Designing a two-helix minibinder against a phage integrase family protein

The surface this binder covers runs from the target's N-terminus, across several strands and their loops, to a helix on the far side. It is rich in arginine and lysine, whose side chains offer both a positive tip and a long stem to pack against. The target is a phage integrase family protein from Pseudomonadota, possibly just one domain of it, and the binder is a 64-residue minibinder with two helices.

Target sequence: MALTDIKIRQARAASKPIKLADSNGLYIEVKPNGSKLWRYRYRIAGKENVFAIGEYPKVSLHAARLARDNARALVRKGTHPAQARRREIAQTVEEAREPLKPSLTNGSTRRRDSGCPATTLRYPA

Starting binder: SKEELYDEIEDILDEKYDSLFKKIMEVVEKELGEEGSDKINNKVYDKLMKKRSEKFEEIKKALQ

Structure prediction before any mutation:
């Protein structure tokens, strides 16, 4: 049975972290302190790896599934998703260094938008 | 290609082992309660995913 928001919200861990699996290598790790962390299990060159997607609920179930799918596409090309995300973040930071941030003055500081977790998690390369 | 075949096989195994983990934990939670289930959750997950990886390697060798 696939994960639901109800299952995720109700999940609690007492003394040890627990894992709730979704599908295709995506799971959420529920920690005793209440943190709920999306992770994607994958392999490159026969080695097991885990990619940290982000924290629920800031990263929604839908966003985590998109991030998993994007990460899987990178893995099939032999690229570690964490490397791709670091490159994307570095590019975003460089763009955000412009002196004039329309912070904005008007109701559309939109979009440049400094990193939406879902957008950031969509890395094909 | 052989890479595409291996990717498809890996997808099948991922789905089967994620499903198997969920089914096992449903039974464990029903029989041992939530606290008992939580105590073995990580161990069951890790053992199943190790078996998934071993099965994948076995299948790749069989296709050589």
């Amino acid at each position: 049975m696939a994960l639901t928001d109800i299952k995720i919200r109700q999940a609690r861990a007492a003394s040890k972290p627990i894992k709730l699996a979704d599908s295709n290598g995506l799971y959420i790790e529920v920690k005793p302190n209440g943190s709920k962390l999306w992770r994607y299990r994958y392999r490159i060159a026969g080695k097991e790896n885990v990619f940290a997607i982000g924290e629920y609920p800031k990263v929604s179930l839908h966003a985590a599934r998109l991030a998993r799918d994007n990460a899987r596409a990178l893995v099939r090309k032999g690229t570690h998703p964490a490397q791709a995300r670091r490159r994307e973040i570095a590019q975003t930071v460089e763009e955000a260094r412009e002196p004039l941030k329309p912070s904005l003055t008007n109701g559309s500081t939109r979009r440049r938008d400094s990193g939406c977790p879902a957008t950031t998690l969509r890395y094909p390369a | 290609s052989k890479e595409e075949l291996y990717d498809e096989i890996e997808d099948i195994l991922d789905e089967k082992y994620d499903s198997l983990f969920k089914k096992i934990m449903e039974v464990v939670e029903k029989e041992l309660g939530e606290e008992g289930s939580d105590k073995i959750n990580n161990k069951v997950y890790d053992k199943l995913m190790k078996k998934r990886s071993e099965k994948f390697e076995e299948i790749k060798k069989a296709l050589q």

All structures and outcomes here are computed rather than measured, so any statement about binding is a prediction based on a modeled interface. Each trial alters the best design so far and is compared with it.

Trial 1 makes the change D18→N in the binder's first helix, and it scores far below the starting design. D18 hydrogen bonds to the backbone of the target's N24 and G25, whereas the asparagine variant cannot be placed on the target with confidence. The two side chains are nearly the same shape, which suggests that this loop needs the charged carboxylate, a strong acceptor for backbone NH groups.

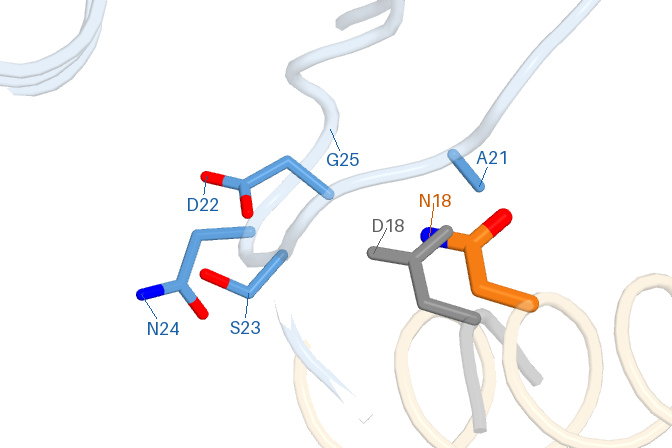
D18→N beside target residues A21 to G25, with the old side chain in gray, the new one in orange and the target's residues in blue. Here and below, any dashes link polar atoms that lie close in one sampled model; a bond that most other predictions lack is treated as absent in the text.

Trial 2 combines D7→F in the first helix with Y45→W in the second, and scores above the starting design. D7 has a salt bridge and a backbone hydrogen bond with the target's R76; F7 instead lies against R72, V75 and R76 on that target helix. The binder's E8 takes up a salt bridge to R76, and its E10 gains one to R43. W45 rests on the target's K19 and Y27, as the tyrosine does, but with a broader ring. Either aromatic could be responsible for the gain, and both are carried forward.

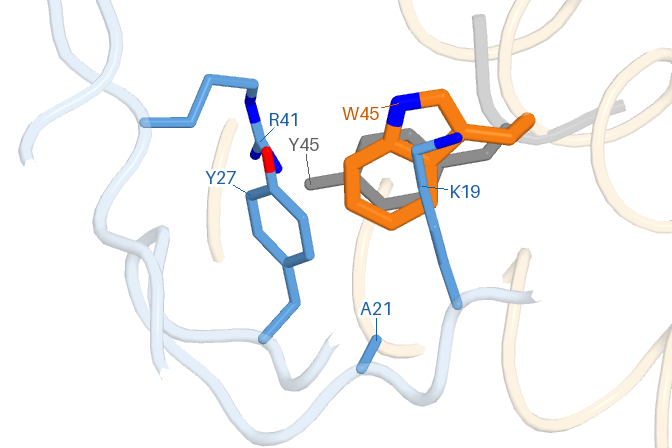
Y45→W with the target's K19, A21, Y27 and R41.

Trial 3 pairs E26→M in the first helix with N42→F in the second, and lands far below the best design so far. E26 only grazes the target's M1, while N42 hydrogen bonds to K19 and the backbone of P17. The variant has no reliable docked position. Losing the asparagine's bonds is a plausible cause, though the two changes cannot be separated.

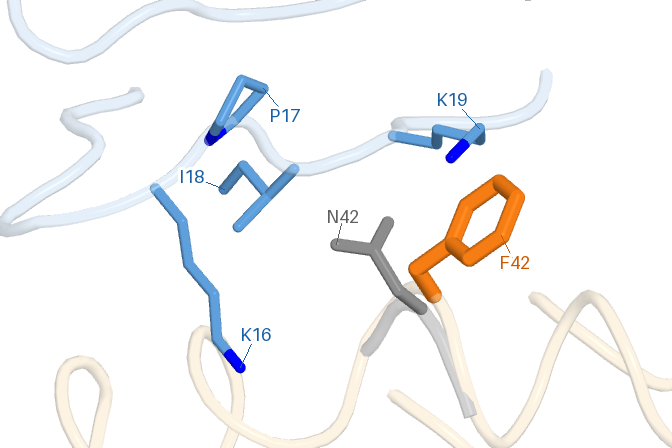
N42→F, laid onto the earlier design's pose, with target residues K16 to K19.

In trial 4, F7→Y and E10→F together score below the best design so far. Y7 adds a hydrogen bond to the backbone of the target's V75 but no longer packs against R72. F10 sits against the target's Y42 and R43, giving up the glutamate's salt bridge to R43. The binder's D18 also loses its bond to N24, so the new contacts may not repay what is lost.

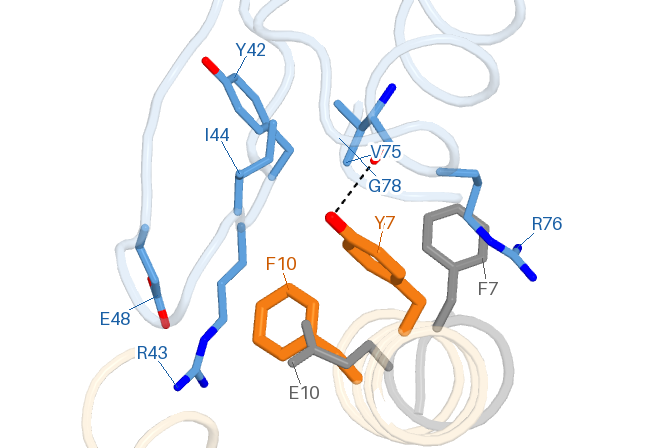
F7→Y and E10→F with target residues including Y42, R43, V75 and R76.

Trial 5 tries K22→H in the first helix and D38→H in the second, and the pair scores far below the best design so far. H22 keeps the lysine's bonds to the backbone of the target's M1 and D22 and adds one to A21. H38 stays against the target's I18 and reaches the backbone of R12. These local gains do not explain the drop, although the binder's F7 does slip off R72.

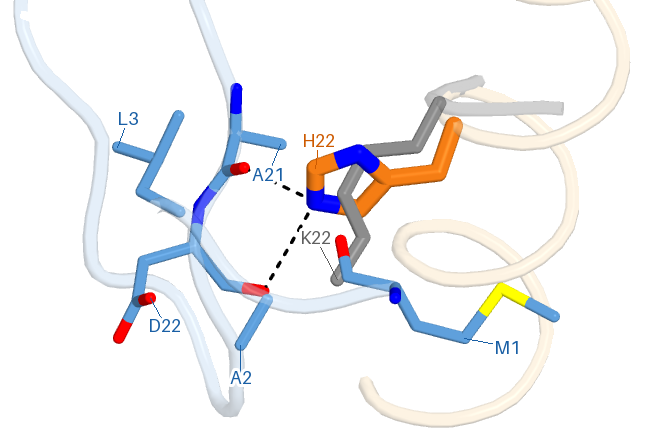
K22→H with the target's M1, A2, L3, A21 and D22.

Trial 6, F7→E with N41→I, comes out far below the best design so far. The changes remove the ring that covers the target's R72, V75 and R76, along with the second-helix amide that hydrogen bonds to the backbone of K19. The model finds no convincing placement for this variant, and either loss might be to blame.

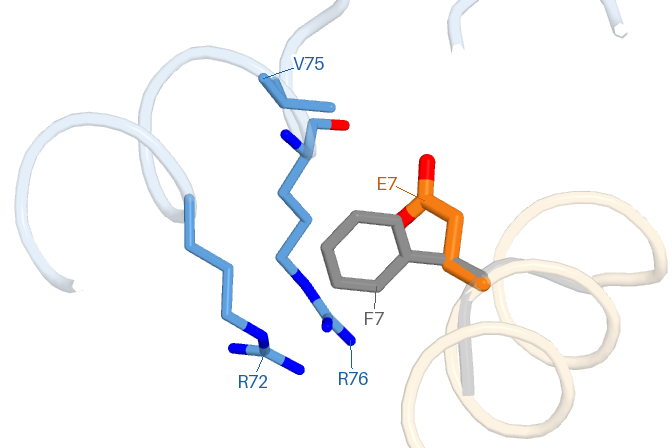
F7→E, laid onto the earlier design's pose, with the target's R72, V75 and R76.

Trial 7 changes S19→K in the first helix and scores below the best design so far. Neither side chain touches the target consistently. Elsewhere, the binder's F7 loses the target's R72 and its S53 loses a hydrogen bond to R43. Extra positive charge may be unwelcome near so basic a surface, but no direct contact accounts for the result.

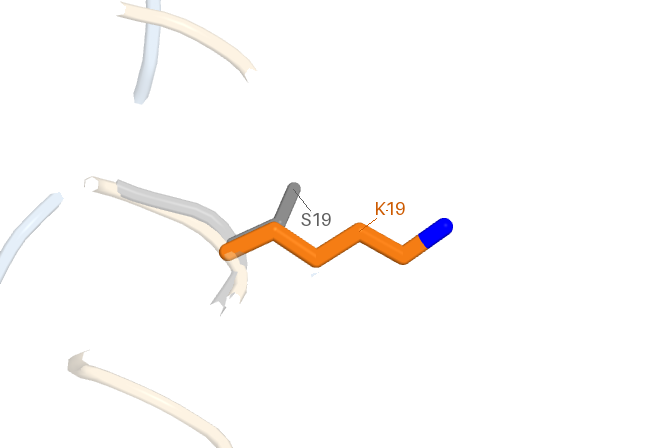
S19→K, with no target residue close enough to be drawn.

Trial 8 is W45→F, which falls far below the best design so far. The phenylalanine still meets the target's K19 and Y27, so the partners are the same and the ring is smaller. On the other helix, the binder's F7 loses R72 and V75, and its E8 loses R76. One reading is that tryptophan's larger face both fills this site better and helps seat the whole binder.

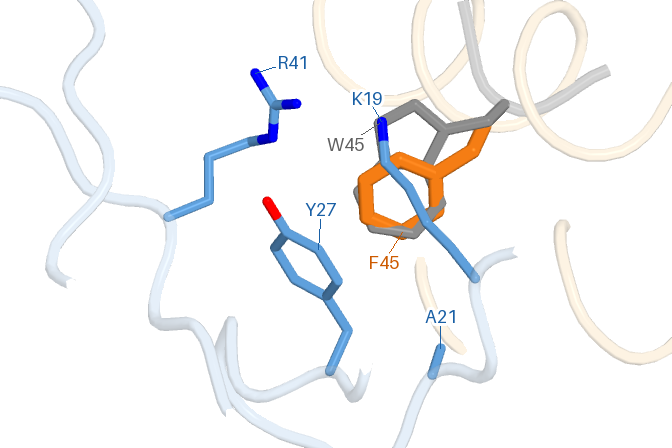
W45→F with the target's K19, A21, Y27 and R41.

In trial 9, K22→R scores above the best design so far. Arginine keeps the lysine's hydrogen bonds to the backbone of the target's M1 and D22, keeps its packing on M1 and A21, and also reaches A2. Its long side chain and flat, donor-rich tip seem to fit the target's N-terminus better. The binder's R52 loses a salt bridge to the target's E48 in this model, but the design comes out ahead and R22 is kept.

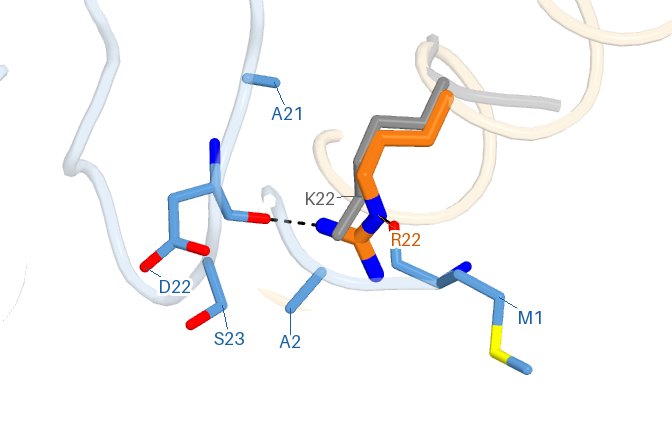
K22→R with the target's M1, A2, A21, D22 and S23.

Trial 10 makes the change E57→D in the second helix, and the result is below the best design so far. Neither residue has a lasting contact with the target here, yet the binder's F7 comes away from R72 and V75 and its E8 from R76. Aspartate is a poorer helix former than glutamate, so the effect may be indirect.

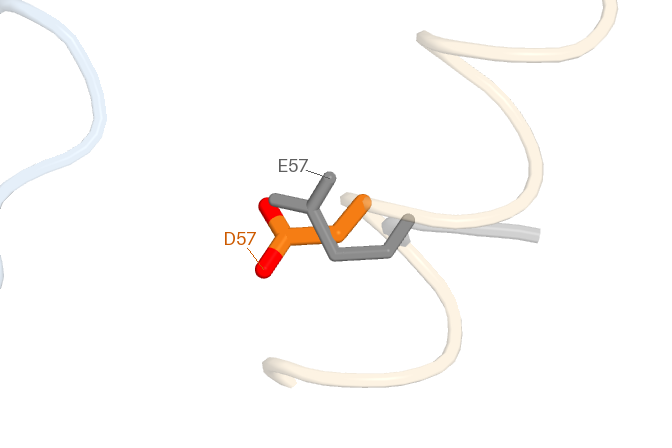
E57→D, with no target residue near enough to show.

Trial 11 joins F7→D with R22→N and scores far below the best design so far. D7 forms a salt bridge to the target's R76 but leaves R72 and V75 uncovered. The shorter N22 bonds to the backbone of M1 and A21 rather than M1 and D22, and packs only against A21. The salt bridges from the binder's E8 and E10 also disappear. Both changes shrink a side chain that packs on the target, and the cost may be shared.

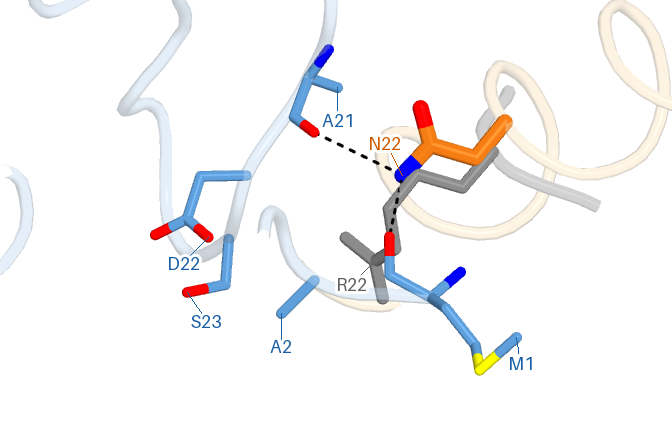
R22→N with the target's M1, A2, A21, D22 and S23.

Trial 12, E15→D in the first helix, scores about level with the best design so far. Both acids merely brush the target's S23 and N24, so side-chain length probably matters little here. The change is not kept.

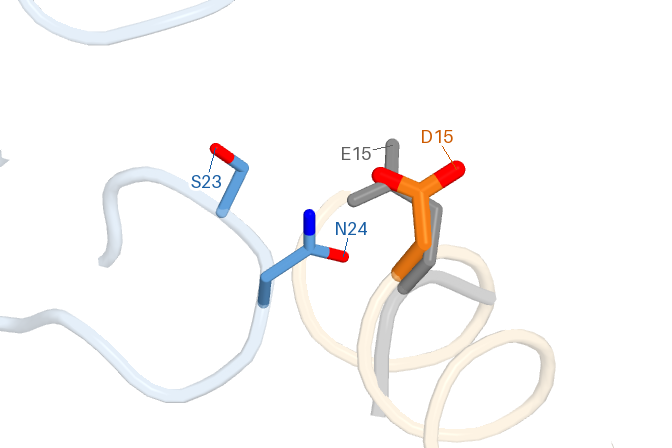
E15→D with the target's S23 and N24.

With R22→E and N42→F, trial 13 ends up far below the best design so far. E22 still packs against the target's M1 and A21 and bonds to the backbone of A21, but loses the arginine's bonds to M1 and D22. It also brings a negative charge near that target aspartate. F42 leans on the target's K16 in place of bonding to P17 and K19. Both changes sacrifice hydrogen bonds, and neither can be singled out.

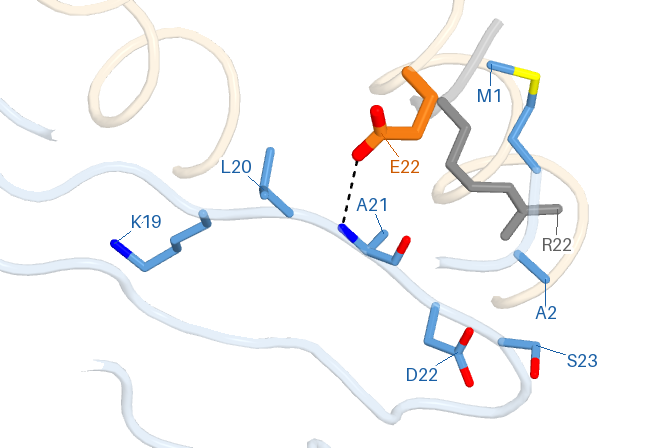
R22→E with the target's M1, A2 and K19 to S23.

Trial 14 combines E15→D with D38→N and scores above the best design so far. D15 again only skims the target's S23 and N24. N38 keeps the aspartate's packing on I18 and adds a hydrogen bond to the backbone of R12, which the binder's E34 now bonds to as well. Since E15→D alone makes little difference, D38→N is the likely source of the gain, perhaps because an amide can donate a hydrogen bond where a carboxylate cannot. Histidine reaches the same backbone in trial 5, so that bond is no guarantee by itself. Both changes are carried forward.

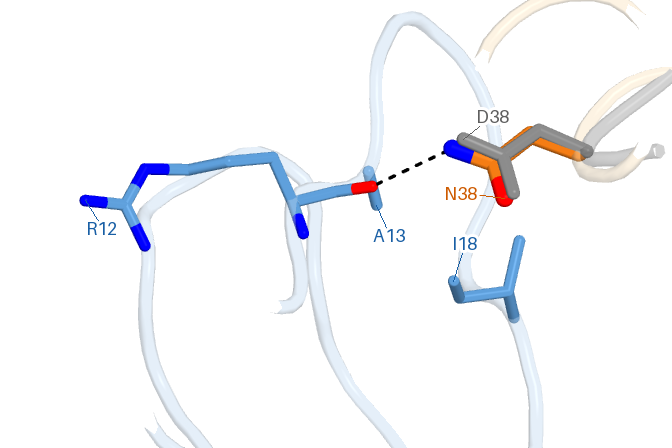
D38→N with the target's R12, A13 and I18.

Trial 15 changes R52→Y in the second helix and scores far below the best design so far. R52 packs against the target's R43 despite their like charges, and in this design it again forms a salt bridge with E48. Tyrosine packs against and hydrogen bonds to R43 but has no contact with E48, and the binder's F7 and E34 lose R72 and R12, respectively. Relieving the apparent repulsion seems not to make up for these losses.

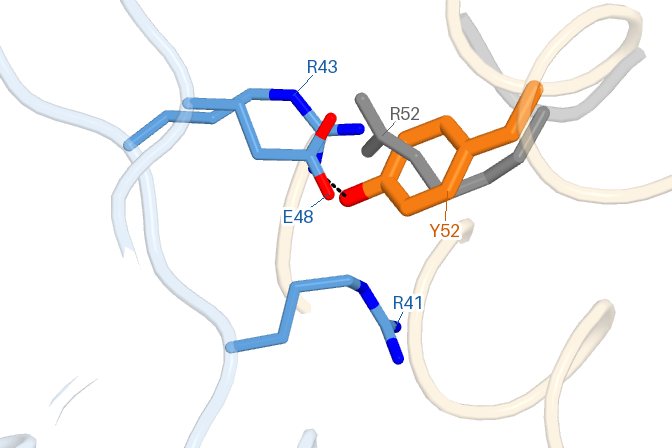
R52→Y with the target's R41, R43 and E48.

In trial 16, E10→W and D18→R put the variant far below the best design so far. W10 lies against the target's R43 and E48, without the salt bridge to R43. D18, which by now also pairs with the target's R41, gives way to a positive charge beside that arginine. R18 bonds to the backbone of G25 and L26 instead of N24 and G25, and the binder shifts on the target. The charge reversal is a natural suspect given trial 1, but the tryptophan may contribute.

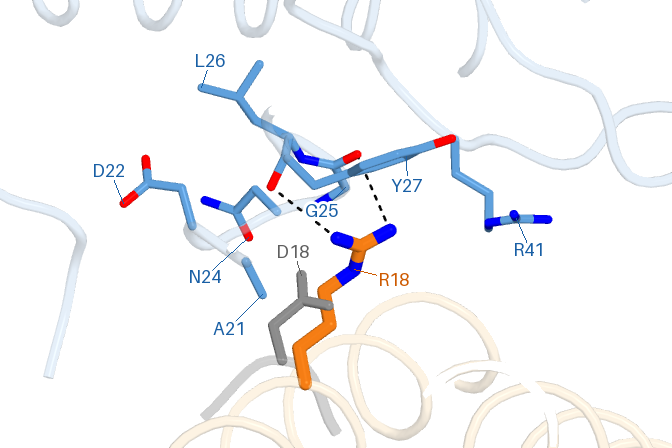
D18→R with target residues including N24, G25, L26 and R41.

Trial 17 brings F7→W and D11→Q to the first helix, and scores roughly the same as the best design so far. W7 covers the target's R72, V75 and R76 just as phenylalanine does. Q11 replaces a salt bridge to R72 with a hydrogen bond and packing. Both may be tolerated, or their effects may cancel, and neither is kept.

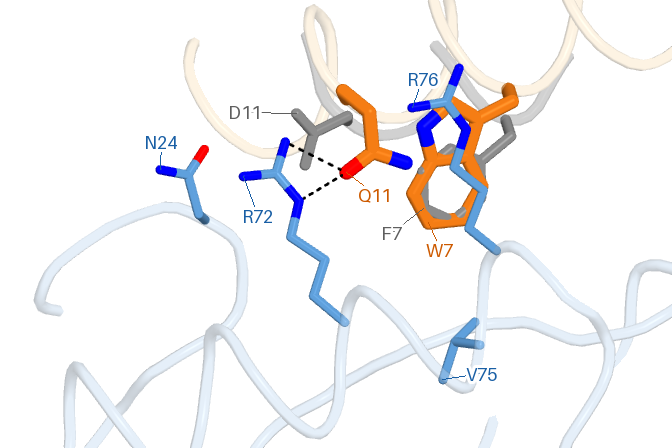
F7→W and D11→Q with the target's N24, R72, V75 and R76.

Trial 18 is N41→W, and it scores far below the best design so far. N41 tucks against the target's I18 and hydrogen bonds to the backbone of K19, while the tryptophan variant yields no trustworthy complex. Together with the isoleucine variant in trial 6, this suggests that the site calls for a compact polar side chain.

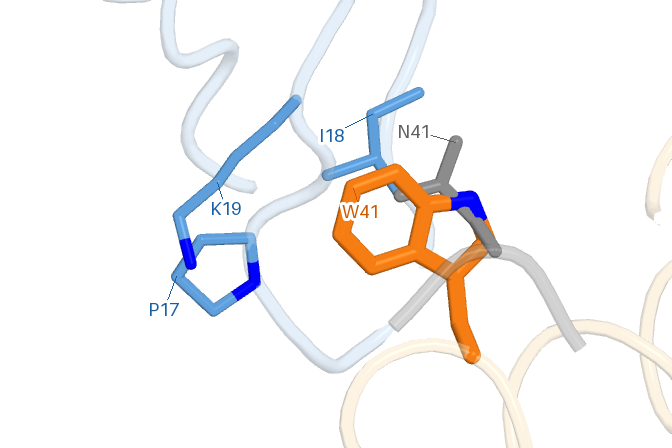
N41→W with the target's P17, I18 and K19.

The best design overall is the one from trial 14, carrying D7→F, E15→D, K22→R, D38→N and Y45→W. It scores far above the starting design, and its interface is predicted with confidence.

Final binder: SKEELYFEIEDILDDKYDSLFRKIMEVVEKELGEEGSNKINNKVWDKLMKKRSEKFEEIKKALQ

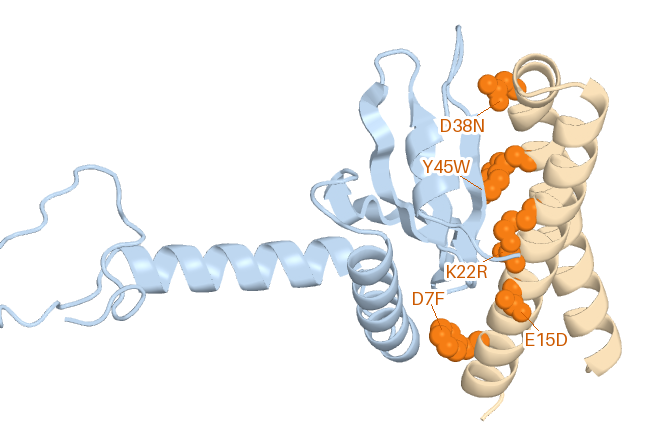
The whole final complex, with the target in pale blue, the binder in pale orange and the side chains that differ from the start as orange spheres.

Along the binder's first helix, the predictions favor aspartate at 18 for the target's N24–G25 backbone and R41, and arginine at 22 for its N-terminus and the backbone of D22. Phenylalanine or tryptophan at 7 appears to suit the target's R72, V75 and R76, although that position is never changed alone. Around it, the binder's acidic E8, E10, D11 and D14 pair with target arginines.

Along the second helix, the predictions favor tryptophan at 45 over the target's K19 and Y27, and arginine at 52 within reach of E48. Asparagines at 38, 41 and 42 supply hydrogen bonds to the backbone of the target's R12, K19 and P17, respectively, with the evidence for 42 coming only from paired changes.

The models argue against removing the charge at binder position 18, shrinking the ring at 45, replacing the arginine at 52 with tyrosine, or putting bulky nonpolar side chains at 41 and probably 42. Even positions away from the target, such as 19 and 57, can weaken predicted binding. This target appears to want aromatic rings at particular spots, with its backbone hydrogen bonds and salt bridges preserved around them.